Biochemist: The target is a bacteriocin immunity protein from Aeromonas: MDKNKLRGDAKRLIENHLLGIDPDAESFIDILSDDQRSIPIRAIFKHIDTFSKKPFSSDERALVDELMYLYG

The starting nanobody, numbered sequentially along its chain, is: QVQLQESGGGLVQAGGSLRLSCAASGNTSSIGEMGWYRQAPGKEREFVASIIGPDYTNYADSVKGRFTISRDNAKNTVYLQMNSLKPEDTAVYYCAVRLRRVSRSSPLQEYWGQGTQVTVSS

In silico complex, binder last:
């Protein structure tokens, strides 16, 4: 499991669902850019549930499930 | 600009508890993340805990389950409740804030307190 790949995937998830909508979206991107910080998947998922206007794709659902298993 | 004032540090026996406070003043409407870092002698500064918005919290693995971060938005104050303290928690604890930014092209604005000493004796 490549942590850098998972961080990049998490950034894309935020970009797809939160940019321009959630005032905290860039804060999550900044956390993900710091490899000393854990991936805050529970917070990211809560924000997507609160702000996003679209459902997850099947690939995004699989990613969220994996991130929740590893970091949740 | 944001000014940070930490308090609550001190000497405590192993297994004890302390509560740190950090009050933010100045231009606080743009604060995004508030958090705590620590630095023990001879070590690099390390992340401890942070809070984004009203209640989204993150913790370093070494403190998870023992430390709780919270904030009082009316007072622009963040707290770190430290329970089950160990000698390894001995460090200077720093409060830090990062401002929200609307795009990654804007510079990241980050402010730090002066630190408060926590000493845990065995």
């Amino acid at each position: 499991m490549d942590k850098n790949k998972l961080r990049g995937d998490a950034k894309r998830l935020i970009e797809n669902h939160l940019l321009g909508i959630d005032p905290d979206a860039e804060s999550f991107i900044d956390i993900l850019s710091d490899d000393q910080r854990s991936i805050p998947i529970r917070a990211i998922f809560k924000h997507i549930d609160t702000f996003s206007k679209k459902p997850f794709s099947s690939d995004e659902r699989a990613l969220v499930d994996e991130l929740m298993y590893l970091y949740g | 600009q944001v000014q940070l004032q930490e308090s609550g540090g001190g000497l405590v026996q192993a297994g004890g508890s302390l509560r740190l406070s950090c009050a933010a003043s100045g231009n606080t409407s743009s604060i995004g993340e508030m958090g705590w870092y620590r630095q023990a002698p001879g070590k690099e500064r390390e992340f401890v805990a942070s809070i984004i918005g009203p209640d989204y919290t993150n913790y370093a693995d070494s403190v998870k389950g023992r430390f709780t971060i919270s904030r009082d938005n009316a007072k622009n104050t963040v707290y770190l409740q430290m329970n089950s303290l160990k000698p390894e928690d001995t460090a200077v604890y720093y409060c830090a804030v990062r401002l929200r930014r609307v795009s990654r092209s804007s510079p990241l604005q980050e402010y730090w307190g002066q630190g408060t000493q926590v000493t845990v004796s065995s």

Structural biologist: The structures and binding changes are computed rather than measured, reflecting how a prediction model judges each variant's interface.

Biochemist: What does E33D+N58D do to the nanobody?

Structural biologist: Computed binding stays about level, so the starting design remains the parent sequence. In CDR1, the shorter D33 keeps the salt bridge to target R37 but loses contact with target I31. In CDR2, N58 only grazes target I31 and P40, whereas D58 forms a salt bridge with R37 and hydrogen bonds to target S38. Other contacts shift too, with binder I52 leaving target D24 and F28, so gains and losses may cancel.

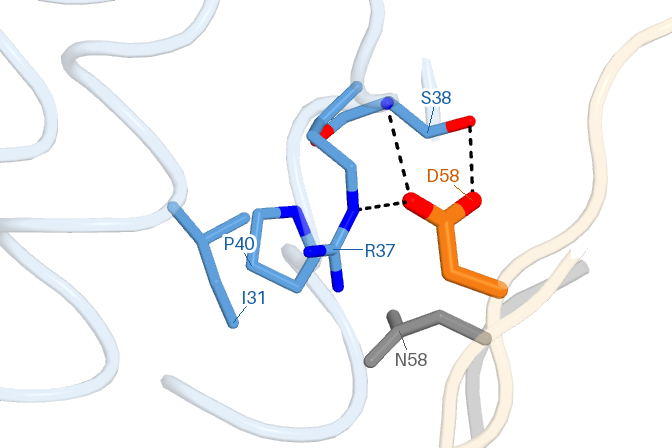
N58D with target I31, R37, S38 and P40, showing the old side chain in gray, the new in orange and the target residues in blue. In every panel, a dashed line is a polar contact in that particular model; the description keeps to bonds found in a majority of the models.

Biochemist: How about G32E+S103G?

Structural biologist: It scores below the parent sequence. G32 in CDR1 brushes target D24 and S27, and S103 in CDR3 brushes target E26. The model cannot place this design reliably, so its contacts are unknown. A glutamate near D24 might be repelled, or the new glycine might loosen CDR3.

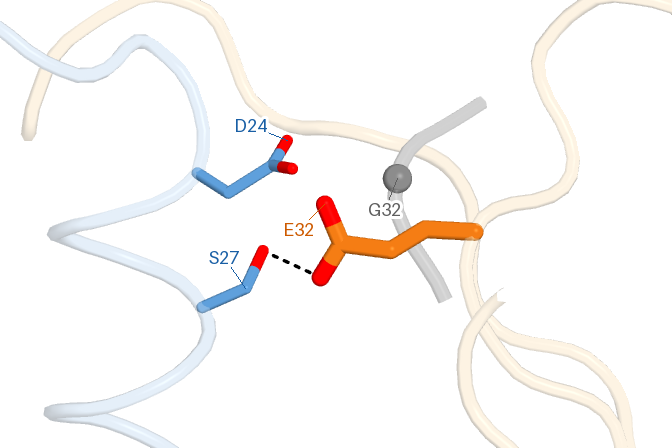
G32E with target D24 and S27.

Biochemist: And G53V+R100Y?

Structural biologist: That design is less likely to bind, by the model. R100 in CDR3 rests against target P23 and pairs with target D24, which G53 in CDR2 just reaches. No dependable complex emerges, but tyrosine cannot replace arginine's charge, and valine adds bulk where there was no side chain. Either could be responsible.

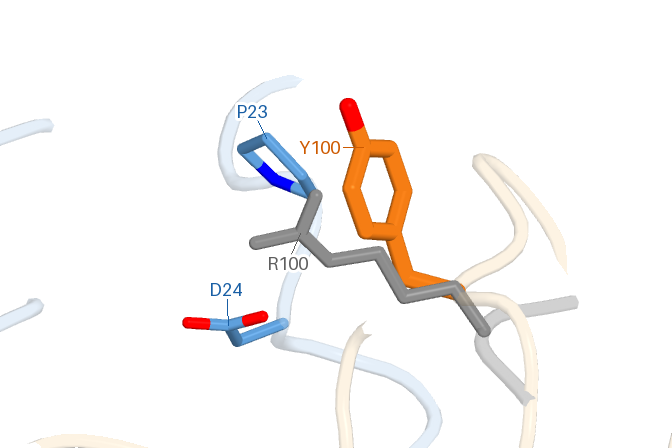
R100Y with target P23 and D24.

Biochemist: What happens with E33D+R104G?

Structural biologist: Computed binding goes down. R104 in CDR3 forms salt bridges with target E15 and E26 and lies against target I29, all in helices. The new arrangement is uncertain, but glycine has no side chain to do any of this. That is a plausible cause, though E33D may contribute.

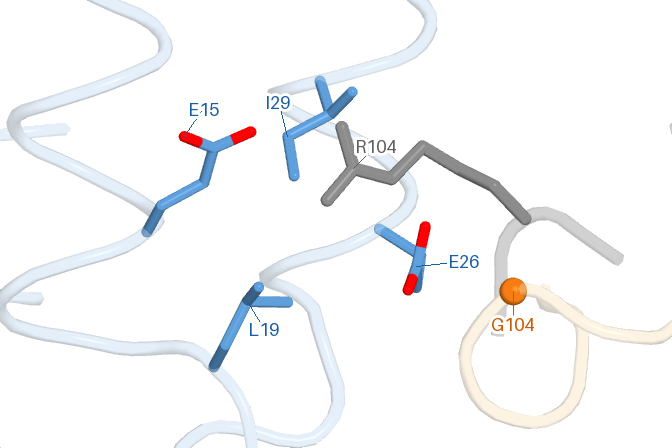
R104G with target E15, L19, E26 and I29.

Biochemist: What about E33D+L108P?

Structural biologist: This scores below the parent sequence. L108 in CDR3 only skims target D30, while binder E33 engages target I31 and R37. Without a trustworthy structure, I can only suggest that proline distorts the loop or that the shorter acid reaches its partners less well.

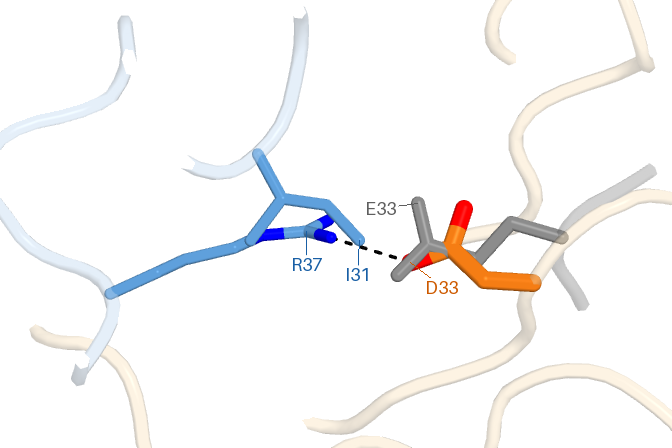
E33D with target I31 and R37.

Biochemist: How does E33D+R98Y fare?

Structural biologist: By the model, it is less likely to bind. R98 in CDR3 sits near target R37, so removing its positive charge might have eased a repulsion. The old contacts don't explain the drop, and the new ones are unresolved.

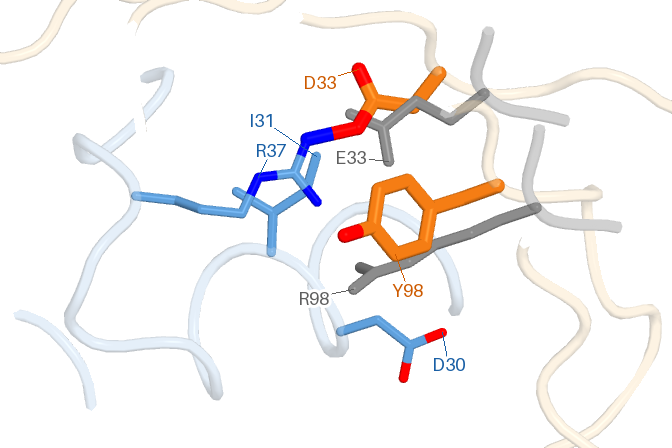
E33D+R98Y with target D30, I31 and R37.

Biochemist: And E33D+L108N?

Structural biologist: Computed binding goes down, and the nanobody's placement is unclear. Leucine's faint contact with target D30 explains little, although it may support the loop in a way neither asparagine nor proline can. Both replacements come with E33D, so neither is isolated.

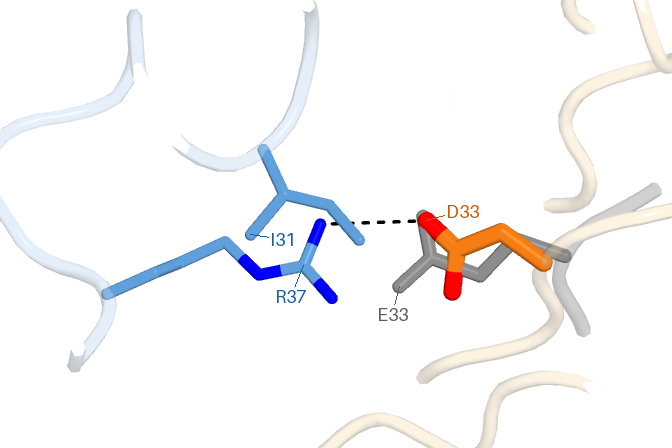
E33D beside target I31 and R37.

Biochemist: What does T28I+N58D give?

Structural biologist: It scores above the parent sequence and takes its place. Binder D58 again pairs with target R37 and hydrogen bonds to the side chain and backbone of target S38, suggesting that an acid suits this loop. Binder D55 also takes over from Y56 against target K46 and H47. Position 28 in CDR1 has no consistent target contact before or after. N58D offers the visible explanation, but it brings no net gain alongside E33D, so the credit stays with the pair.

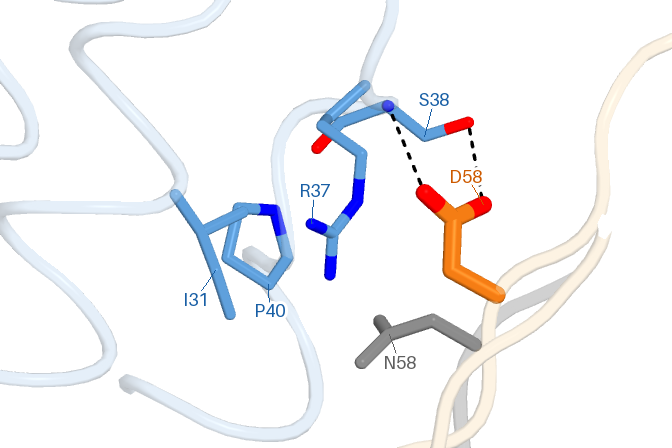
N58D with target I31, R37, S38 and P40.

Biochemist: With T28I+N58D carried forward, what does D55E+R101T do?

Structural biologist: Computed binding goes down sharply. D55 in CDR2 touches target K46 and hydrogen bonds to target H47, while R101 in CDR3 lies against target E26 and pairs with target D30. The model settles on no clear complex. Threonine cannot keep that salt bridge, and the longer glutamate may fit poorly beside H47.

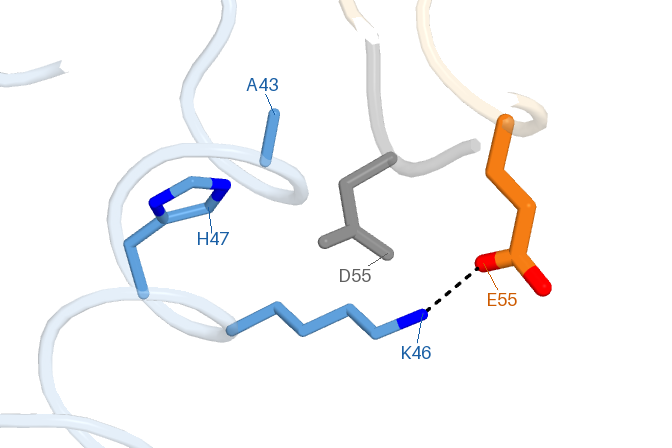
D55E with target A43, K46 and H47.

Biochemist: What about S50D+Y59N?

Structural biologist: It scores far below the parent sequence. In CDR2, S50 hydrogen bonds to target R37, and Y59 has no lasting target contact. An acid near R37 looks attractive, but there is no reliable structure to show what it does. Aspartate might crowd the binder's other acids around R37, or losing tyrosine might unsettle CDR2.

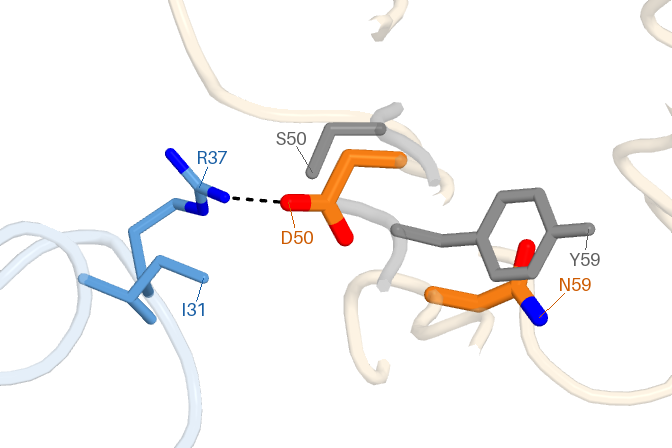
S50D+Y59N with target I31 and R37.

Biochemist: And D55Y+Y56W?

Structural biologist: The model finds it less likely to bind. Y55 still touches target K46 and H47 but loses the hydrogen bond to H47. W56 keeps tyrosine's contacts with target F28, I31, P40 and A43 and adds I44, but gives up a hydrogen bond to target R37. The extra aromatic surface apparently fails to repay the lost polar interactions.

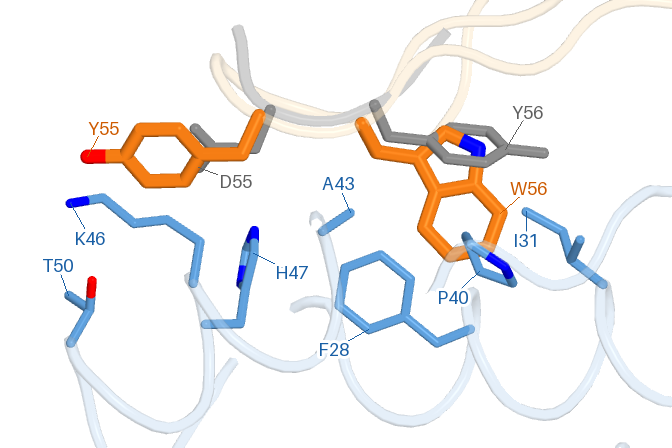
D55Y+Y56W with target F28, I31, P40, A43, K46 and H47.

Biochemist: How does D55E+Y56R compare?

Structural biologist: It is far less likely to bind, by the model. Binder Y56 occupies a largely nonpolar patch, with D55 beside target K46 and H47. The new contacts cannot be trusted, but arginine would bring positive charge near K46, and lengthening D55 could disturb its hydrogen bond.

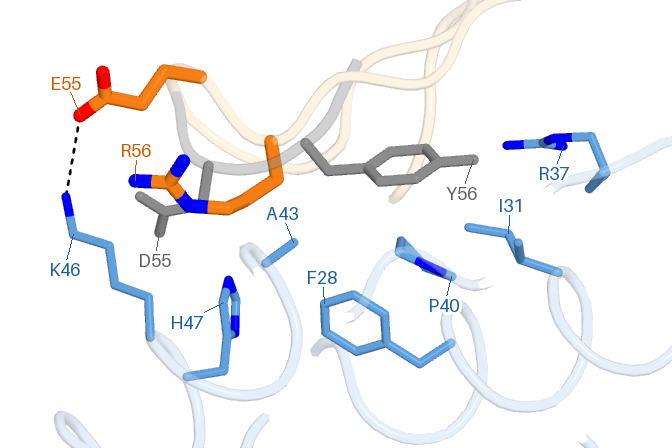
D55E+Y56R with target F28, I31, R37, P40, A43, K46 and H47.

Biochemist: What happens with Y56W+R100M?

Structural biologist: Computed binding goes down steeply, leaving no convincing complex. Methionine might still cover target P23, but it cannot form R100's salt bridge with target D24. Tryptophan also lacks tyrosine's hydroxyl, so the hydrogen bond to target R37 may go as well.

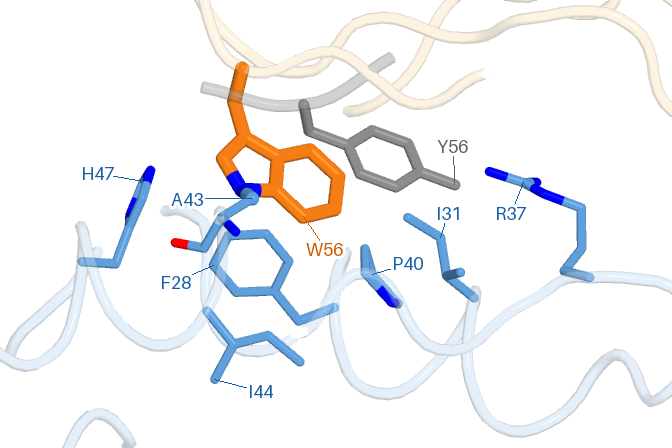
Y56W with target F28, I31, R37, P40, A43, I44 and H47.

Biochemist: And R100T+R101D?

Structural biologist: That design scores far below the parent sequence. The two arginines pair with target D24 and D30. Although the new geometry is unknown, removing one positive charge and reversing the other probably turns attraction into repulsion along this acidic helix.

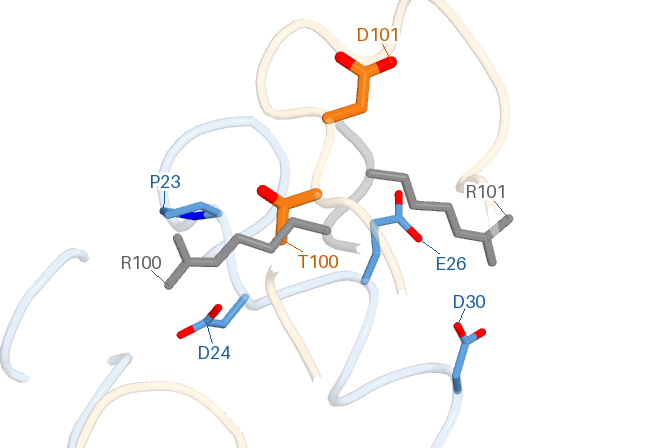
R100T+R101D with target P23, D24, E26 and D30.

Biochemist: What does D58N+E110Y do?

Structural biologist: By the model, it is much less likely to bind, and its position on the target is uncertain. Restoring asparagine removes the charge that pairs with target R37. E110 in CDR3 has no stable target contact but might help shape the loop, so the reversal alone cannot be blamed.

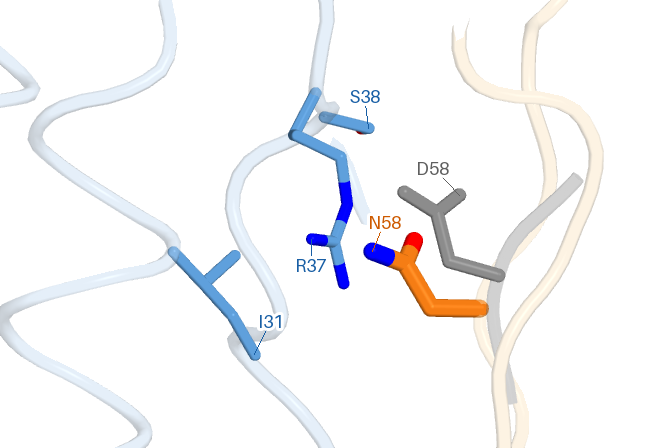
D58N with target I31, R37 and S38.

Biochemist: How about Y56D+D58L?

Structural biologist: Computed binding goes up greatly, and both edits are kept. D56 gives up most of tyrosine's contacts, stays against target A43, and gains a salt bridge to target K46 and a hydrogen bond to target H47. Binder D55 loses its own bond to H47 but now pairs with K46 too.

L58 trades aspartate's bonds with target R37 and S38 for nonpolar contact with target P40. Meanwhile, binder Y37 replaces S50 in hydrogen bonding to R37, and binder I52 gains contact with target I31. The edits may cooperate, with leucine covering the proline that tyrosine leaves while the acids engage K46, but neither is tested alone.

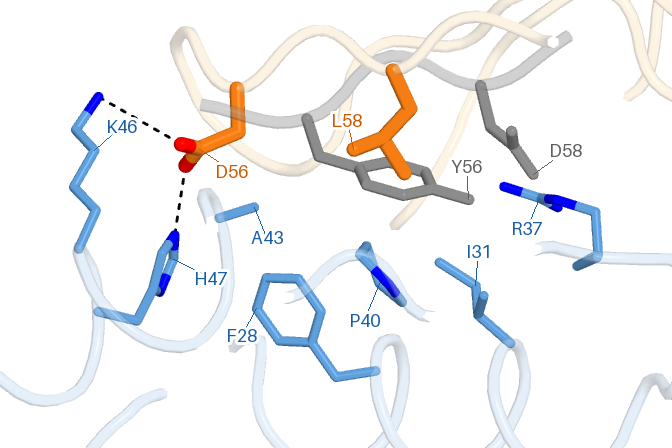
Y56D+D58L with target F28, I31, R37, P40, A43, K46 and H47.

Biochemist: Which design is best overall?

Structural biologist: The one carrying T28I+Y56D+N58L relative to the start: QVQLQESGGGLVQAGGSLRLSCAASGNISSIGEMGWYRQAPGKEREFVASIIGPDDTLYADSVKGRFTISRDNAKNTVYLQMNSLKPEDTAVYYCAVRLRRVSRSSPLQEYWGQGTQVTVSS

It scores far above the starting design, with moderate confidence in its predicted interface.

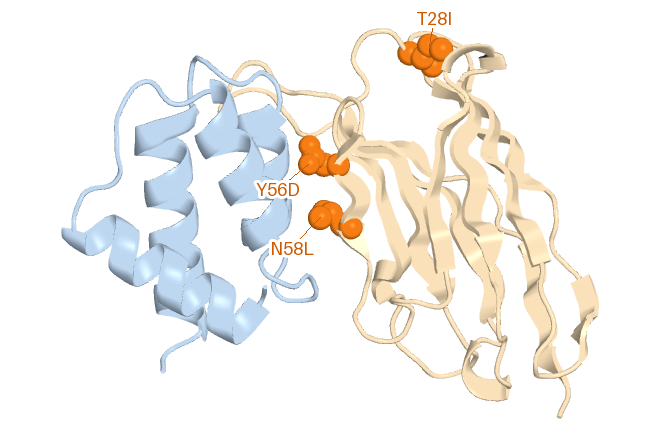
The whole final complex, with the target in pale blue, the binder in pale orange and side chains that differ from the start as orange spheres.

Biochemist: So what does this target want from a binder?

Structural biologist: The predictions favor matching its charged patches, with nonpolar contacts between them. In CDR3, that means arginines facing target acids: R100 with D24, R101 with D30, R104 with E15 and E26, and, in the final design, R98 with D34. Target R37 is held by the binder's acidic E33 and the framework aromatics Y37 and F47.

In CDR2, they favor short acids at 55 and 56 facing target K46 and H47, together with leucine at 58 against target P40. Aspartate at 58 is workable alongside Y56, but its salt bridge is dispensable. Binder I52 supplies a hydrophobic side chain for target F28 and I31, while binder I28 has no evident interface role.

The predictions argue against replacing the CDR3 arginines, enlarging D55, putting tryptophan or arginine at 56, or adding acids indiscriminately, as at 32 or 50. Designs that alter binder Y59, L108 or E110 also lose ground, despite little or no target contact there. Because every edit comes with a partner, these preferences are firmer for combinations than for single residues.